# A nanobody against the loop face of toxin RelE3

The nanobody covers a surface of toxin RelE3 centred on a largely hydrophobic loop, with a strand running out of it and charged side chains around the rim. Every structure here is a prediction, and every binding outcome is inferred from those predictions rather than measured.

Target sequence: MYRIVLTKRAEKSFTALPEDIQSRCGDILDELQYSFAPIRLDIIKLKGHTDTYRIRLGDWRIIYNVDKKNKLIIVYDILPRKTAYRGLKR

Starting nanobody: EVQLVESGGGLVQPGGSLTLSCAASGFTVSSAIMAWYRQAPGKKRELVAGVEDDGDIYYMDSVKGRFTISRDNAKNSVYLQMNSLRAEDTAVYYCAAARVSNLSKGYWGQGTLVTVSS

A model of the two together, with the target as the first chain:
């Protein structure tokens, strides 16, 4: 099983989510303990970042890193879709 | 064309056993994450067991020790041996796959019904 750890930023982002999104995030994090890439979820591997992935959850994105050797998943942040795209535009 | 075809579902009494089979075509099972999900009436679809591309196997706590997943690369197939079945295991069971080359595209079989009843 993977140990799930949230960064301080991710913890702050999680507590700021709407209650229903918090519940859905919790279910996703529970599944990540078993599988680094749950098949039922919309996941991509982020280019330019070692072993870093993004889960799409409605208008939100969960960004996480997978260390298979140490069975560790670090959730970096939980971002709204619009904020993520604004940061990527020139 | 990717296909997943499940078989082996049926009616079984509590304490009984069933083996589910999933035949894959259009990709190699050893290049994918393979899993079994189930969905009981009125409940959301839940993970049961899976095998990662590197062969690492995982089980949900509710089935650990009762269910066994296996992968046969020569037959390009995945199996779920279900022992000590309980009424709570009644569900439609789905074989699922995601290729490690494209994790954003999940593939699902049609489902096979398992009913555990007296």
């Amino acid at each position: 099983m993977y140990r799930i750890v949230l960064t301080k930023r991710a913890e702050k982002s999680f507590t700021a989510l709407p209650e229903d999104i918090q519940s859905r995030c919790g279910d996703i994090l529970d599944e990540l303990q078993y599988s680094f890439a749950p098949i039922r979820l919309d996941i991509i591997k982020l280019k330019g970042h070692t072993d870093t992935y993004r889960i799409r959850l409605g208008d939100w994105r969960i960004i996480y890193n997978v260390d298979k050797k140490n069975k560790l998943i670090i959730v970096y942040d939980i971002l709204p879709r619009k904020t993520a795209y604004r940061g990527l535009k020139r | 064309e990717v296909q997943l075809v499940e078989s082996g579902g049926g009616l079984v009494q509590p304490g009984g056993s069933l083996t589910l089979s999933c035949a894959a075509s259009g990709f190699t099972v050893s290049s994918a994450i393979m899993a079994w999900y189930r969905q009981a009436p009125g409940k959301k679809r839940e993970l049961v067991a899976g095998v990662e591309d590197d062969g690492d196997i995982y089980y949900m706590d509710s089935v650990k020790g009762r269910f066994t997943i296996s992968r046969d690369n020569a037959k390009n197939s995945v199996y779920l041996q279900m022992n000590s079945l309980r009424a709570e295991d009644t569900a439609v069971y789905y074989c699922a796959a995601a290729r490690v080359s494209n994790l954003s595209k999940g593939y699902w079989g049609q489902g096979t019904l398992v009913t555990v009843s007296s």

Numbering runs sequentially along each chain and follows no antibody scheme. At the start, binder Ile33, Ala96, Ala98 and Trp108 surround target Ile39. CDR3 reaches the strand at target Ile43, while acidic CDR2 residues pair with target Lys68 and Lys71.

## The CDR2 rim and its neighbours

The first candidate combines p.Asp56Gly, p.Lys105Val and p.Gly106Asn, and its predicted binding is far weaker than the starting design's. Binder Asp56 gives up a salt bridge to target Lys71, whereas Lys105 has no stable contact to lose and Gly106 only grazes target Ile39. The model cannot place the mutant reliably, so the cause is unresolved.

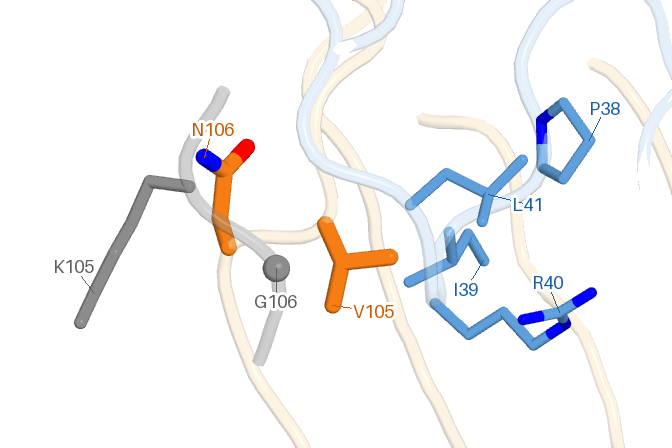
Mutations p.Lys105Val and p.Gly106Asn are overlaid on the earlier pose near target Pro38 to Leu41, with old side chains gray, new ones orange and target residues blue. Each close-up shows one of several predicted models, with close polar atoms joined by dashes; the text counts only contacts that most of the models share.

Pairing p.Ile33Leu with p.Tyr59Phe is predicted to be strongly deleterious. Binder Ile33 in CDR1 rests on target Phe36 and Ile39, and binder Tyr59 brushes target Tyr34. Both mutations are conservative, and these contacts do not explain why no dependable complex emerges.

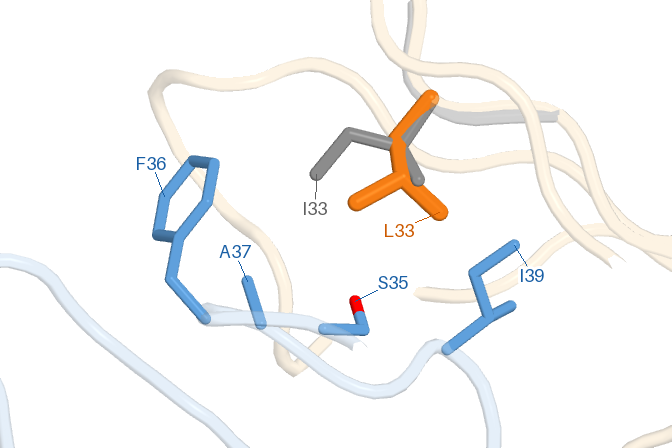
Mutation p.Ile33Leu is overlaid on the earlier pose beside target Phe36 and Ile39.

With p.Glu52Val alone, the nanobody is much less likely to bind, by the model. Binder Glu52 lies against target Phe36 and pairs with target Lys68. Valine is shorter, branched and nonpolar, so the failure to settle on the target may reflect lost reach and polarity.

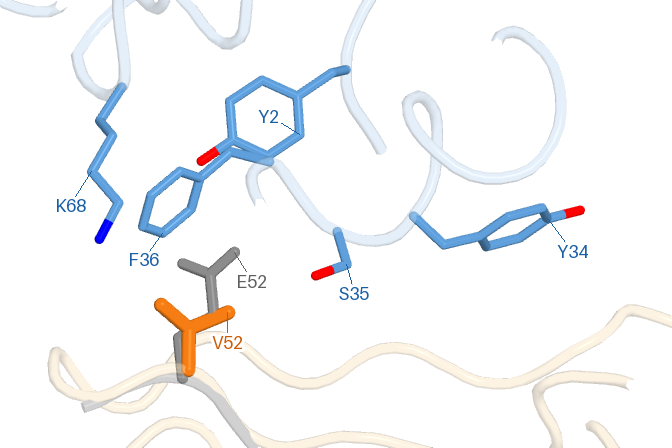
Mutation p.Glu52Val is superposed on the earlier pose with target Ser35, Phe36 and Lys68.

## CDR3 and the target strand

The candidate carrying p.Asp56Val and p.Ser104Tyr has far weaker predicted binding. Valine cannot keep the salt bridge to target Lys71, and tyrosine adds a large ring where binder Ser104 hydrogen-bonds to target Ile43, backbone to backbone. Either might account for the uncertain placement.

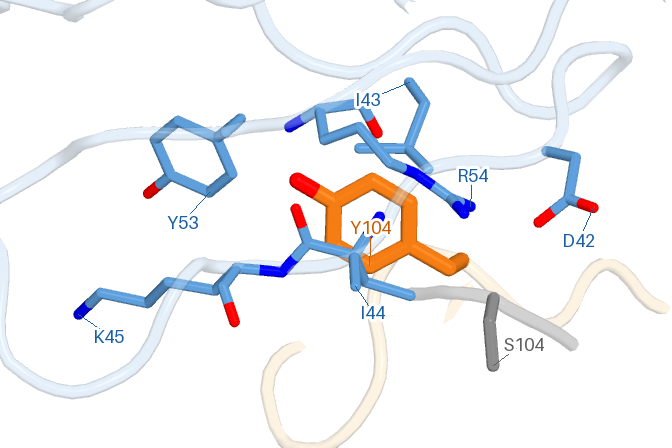
Mutation p.Ser104Tyr is overlaid on the earlier pose near target Ile43 and Ile44.

Together, p.Asp56Gly and p.Ser104Lys are predicted to be highly deleterious. The same contacts are at stake, and again no clear binding mode appears. Since both positions change in both candidates, their effects cannot be separated.

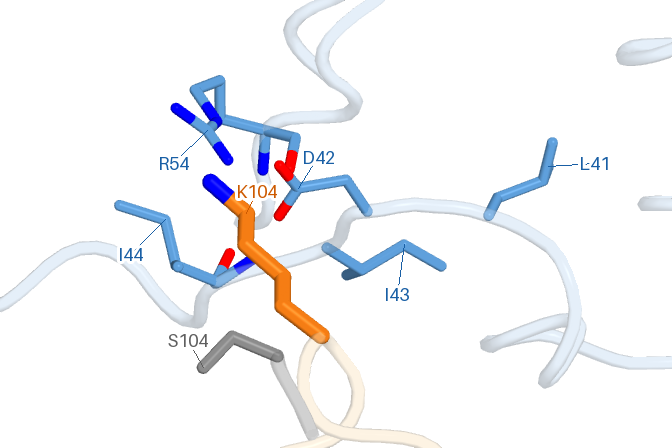
Mutation p.Ser104Lys is superposed on the earlier pose beside target Asp42, Ile43 and Arg54.

The single mutation p.Leu103Asn makes binding much less likely, by the model. Binder Leu103 nestles against target Ala37 and Tyr53, whereas the mutant has no reliable placement. Asparagine is similar in size but polar, and probably suits this methyl group and aromatic ring poorly.

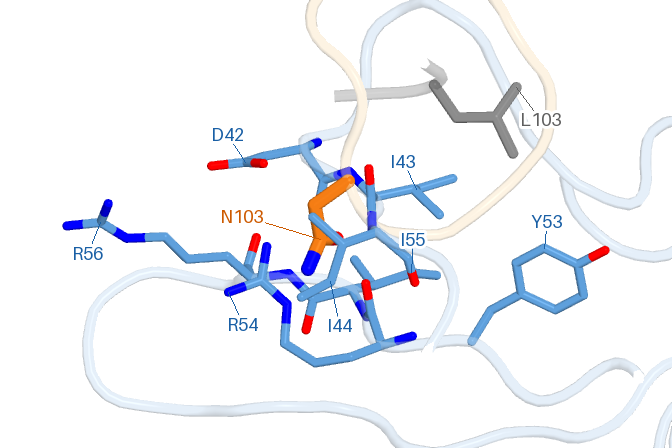
Mutation p.Leu103Asn is overlaid on the earlier pose near target Ile43 and Tyr53.

## Around target Ile39

With p.Glu52Gln and p.Ala96Val, predicted binding is far weaker. Glutamine removes the charge facing target Lys68, and valine adds bulk where binder Ala96 already meets target Ile39. The complex is too uncertain to distinguish lost attraction from crowding, and the starting design remains the best so far.

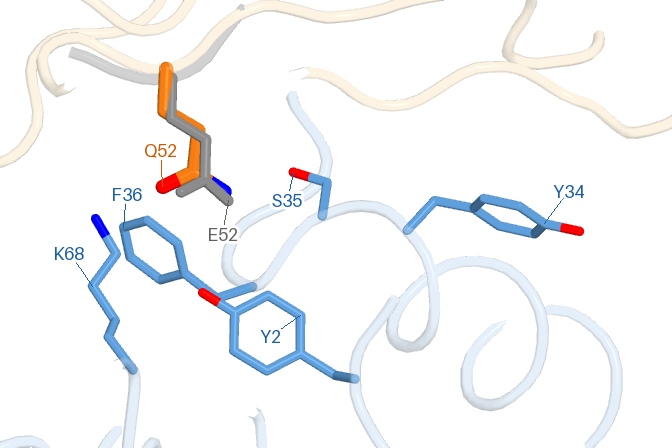
Mutation p.Glu52Gln is superposed on the earlier pose with target Phe36 and Lys68.

The combination of p.Ala98Arg and p.Gly106Ser is predicted to be beneficial and becomes the best design so far. In CDR3, Ala98 contacts only target Ile39, but arginine lies along target Ala37, Ile39 and Ile43 and hydrogen-bonds to the backbone of Ala37, Pro38 and Leu41. Its guanidinium group suits a loop presenting carbonyl oxygens. Binder Ser106 also sits more fully against target Ile39 than glycine does, so either mutation could contribute. Meanwhile, binder Glu52 shifts from target Phe36 to Ser35, and both it and Asp54 lose their salt bridges to target Lys68, which appear dispensable here.

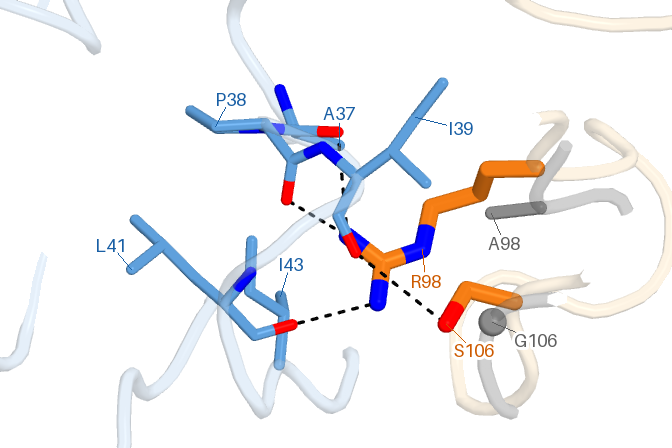
Mutations p.Ala98Arg and p.Gly106Ser are shown with target Ala37, Pro38, Ile39 and Leu41.

On this background, p.Ile33Leu gives stronger predicted binding and is carried forward. Leucine keeps the contacts with target Phe36 and Ile39 and adds Ala37, plausibly because it branches farther from the backbone. Its earlier failure may therefore stem from p.Tyr59Phe or from the different CDR3.

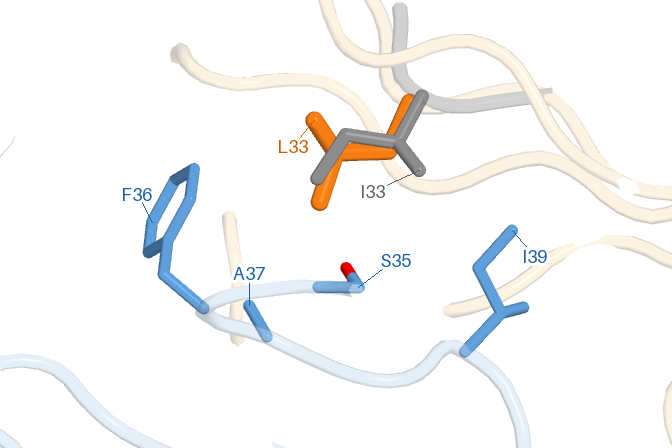
Mutation p.Ile33Leu is shown beside target Phe36, Ala37 and Ile39.

Adding p.Ser104Phe leaves the nanobody much less likely to bind, by the model. In the best design so far, Ser104 only skims target Ile43 and Ile44. Phenylalanine settles onto Ile44, but binder Leu33 loses target Ile39, suggesting that a gain at the edge disturbs the central fit.

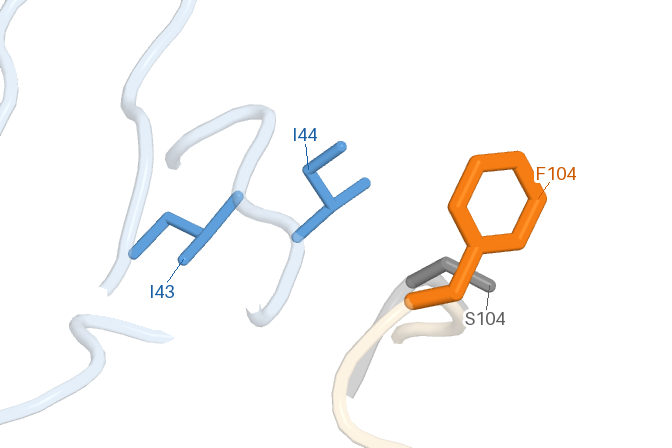
Mutation p.Ser104Phe is shown with target Ile43 and Ile44.

The candidate with p.Tyr59Arg and p.Arg98Lys is predicted to be roughly neutral and is not kept. Binder position 59 brushes target Tyr34 either way. Arg98, which by now also bonds to the backbone of target Ile39, gives way to a lysine that lies on Pro38 and Ile39 and hydrogen-bonds only to the Leu41 backbone. Binder Leu33 and Trp108 lose target Ile39. New contacts may compensate: binder Leu103 meets target Ala37, and binder Ser104 and Ser106 bond to the target backbone at Ile43 and Ile39, respectively.

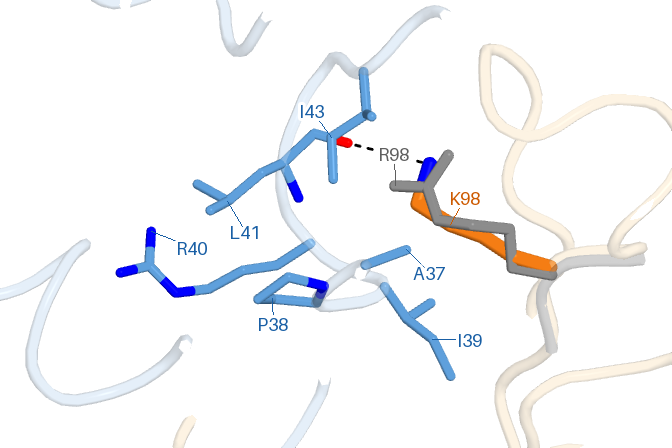
Mutation p.Arg98Lys is shown beside target Pro38, Ile39 and Leu41.

The reversion p.Arg98Ala makes predicted binding far weaker. A methyl group cannot replace arginine's hydrogen bonds to the target loop, and the model finds no convincing complex. This isolates position 98: with Leu33 and Ser106 present, the prediction depends heavily on the longer side chain.

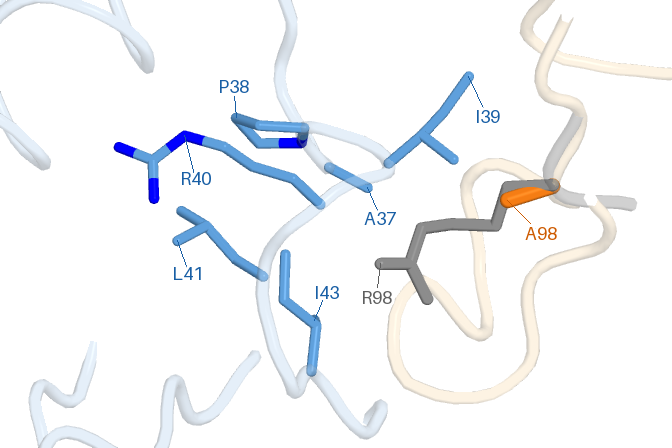
Mutation p.Arg98Ala is overlaid on the earlier pose near target Ala37 to Leu41.

Combining p.Ala97Met, p.Leu103Glu and p.Ser106Lys is predicted to be strongly deleterious. Binder position 97 stays marginal to target Ile39, while Lys106 keeps its Ile39 contact, adds target Arg40 and bonds to the backbone of Arg40 and Leu41. However, binder Glu103 leaves target Tyr53, and binder Arg98 no longer rests on target Ala37. Putting a charge at hydrophobic position 103 is a plausible cause, though it is not isolated.

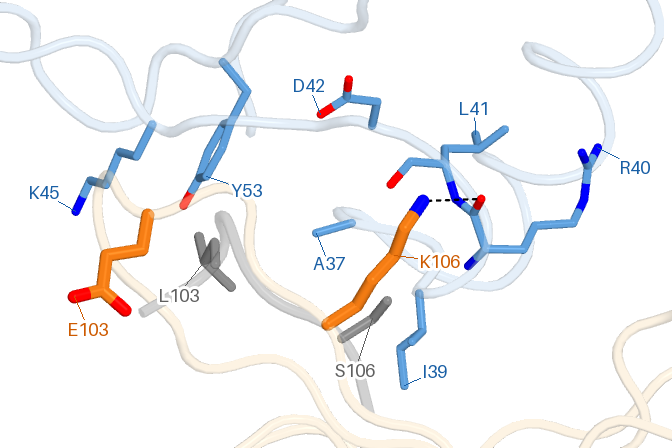
Mutations p.Ser106Lys and p.Leu103Glu are shown with target Ile39, Arg40, Leu41 and Tyr53.

With p.Ser106Phe, binding is much less likely, by the model. Binder Ser106 fits against target Ile39, where a phenyl ring may simply be too large, although there is no trustworthy mutant complex to confirm this.

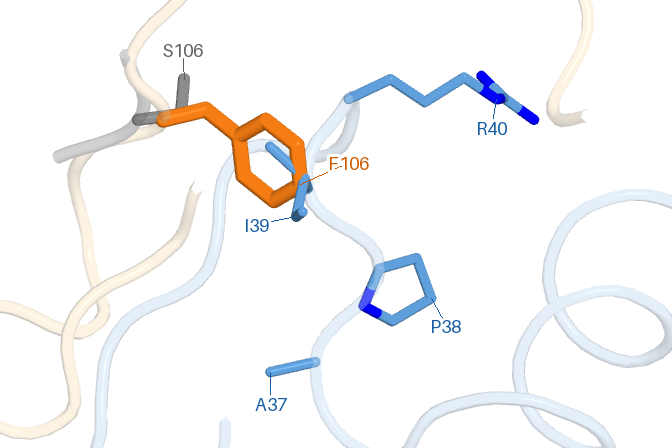
Mutation p.Ser106Phe is superposed on the earlier pose beside target Ile39 and Arg40.

## The target loop's backbone and flanks

The candidate bearing p.Asp56Ser, p.Ile57Pro and p.Arg98Lys has stronger predicted binding and becomes the best design so far. Neither Ser56 nor Pro57 holds a steady target contact, so the salt bridge to target Lys71 is expendable here. Binder Lys98 again lies on target Pro38 and Ile39 and bonds to the Leu41 backbone. Binder Leu103 gains target Ala37 and Ile43, and binder Ser104 recovers its backbone bond to Ile43, while binder Leu33 loses Ala37 and Trp108 loses Ile39. Lysine also appears in the neutral candidate, so the CDR2 mutations may matter, perhaps through proline stiffening the backbone, but the contacts do not settle it.

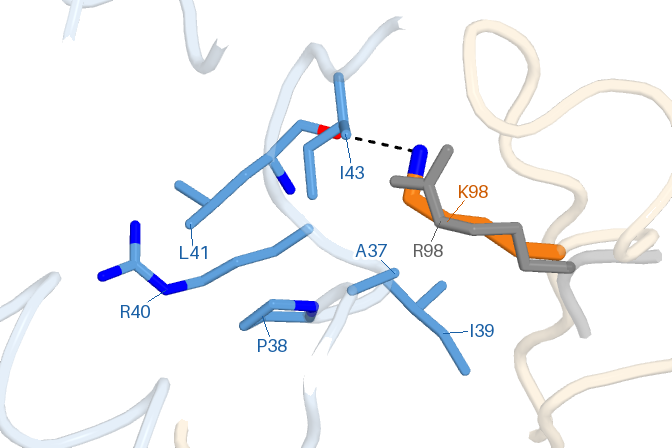
Mutation p.Arg98Lys is shown with target Pro38, Ile39, Leu41 and Ile43.

Introducing p.Glu52Asp, p.Lys98Ala and p.Ser104Phe is predicted to be highly deleterious. Aspartate shortens a side chain that hydrogen-bonds to target Ser35 and the Phe36 backbone, alanine cannot reach target Leu41, and phenylalanine adds bulk beside target Ile43. No reliable complex forms in the model. Ala98 and Phe104 each fare badly alone on the previous background, so both are suspect.

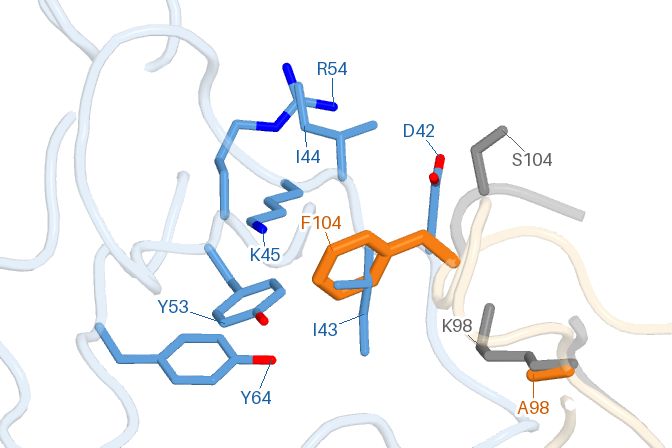
Mutations p.Ser104Phe and p.Lys98Ala are overlaid on the earlier pose near target Ile43, Ile44 and Tyr53.

For p.Lys98Val with p.Ser106Gln, predicted binding is far weaker. Valine lacks lysine's amino group for the target Leu41 backbone, and glutamine enlarges a serine that hydrogen-bonds to the target Ile39 backbone. Either could explain why the nanobody's position becomes uncertain.

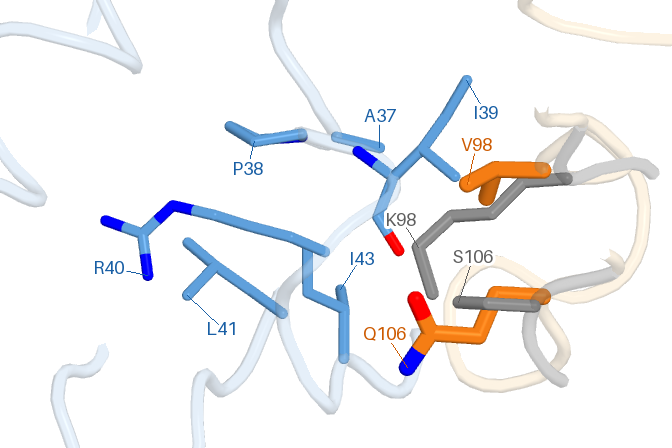
Mutations p.Ser106Gln and p.Lys98Val are superposed on the earlier pose with target Pro38, Ile39 and Leu41.

## The whole interface

The best design overall carries p.Ile33Leu, p.Asp56Ser, p.Ile57Pro, p.Ala98Lys and p.Gly106Ser. Its interface is confidently modelled, and its predicted binding is far stronger than at the start.

Final nanobody: EVQLVESGGGLVQPGGSLTLSCAASGFTVSSALMAWYRQAPGKKRELVAGVEDDGSPYYMDSVKGRFTISRDNAKNSVYLQMNSLRAEDTAVYYCAAKRVSNLSKSYWGQGTLVTVSS

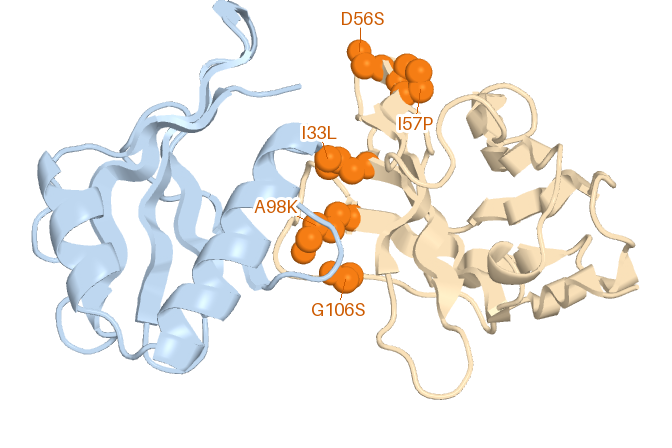
The final complex shows the target in pale blue and the binder in pale orange, with side chains that differ from the start as orange spheres.

The predictions favor a binder that encloses target Ile39 and hydrogen-bonds to the surrounding backbone. That means lysine or arginine at binder position 98, leucine at 33, and small residues such as Ala96 and Ser106. Toward the strand, they favor hydrophobic Leu103 against target Ala37, Ile43 and Tyr53, with a compact Ser104 beside it.

On the rim, binder Glu52 supplies polar reach to target Ser35 and Phe36. Other contacts persist but are untested: binder Asp53 with target Lys68, binder Tyr58 and Met60 with target Tyr34, and framework Tyr37, Leu47 and Trp108 around target Glu31 and Arg40.

The predictions disfavor short nonpolar residues at binder position 52, or at 98 once its neighbours have changed, along with polar residues at 103 and aromatic bulk at 104 or 106. They tolerate losing some peripheral salt bridges when the central loop is well engaged.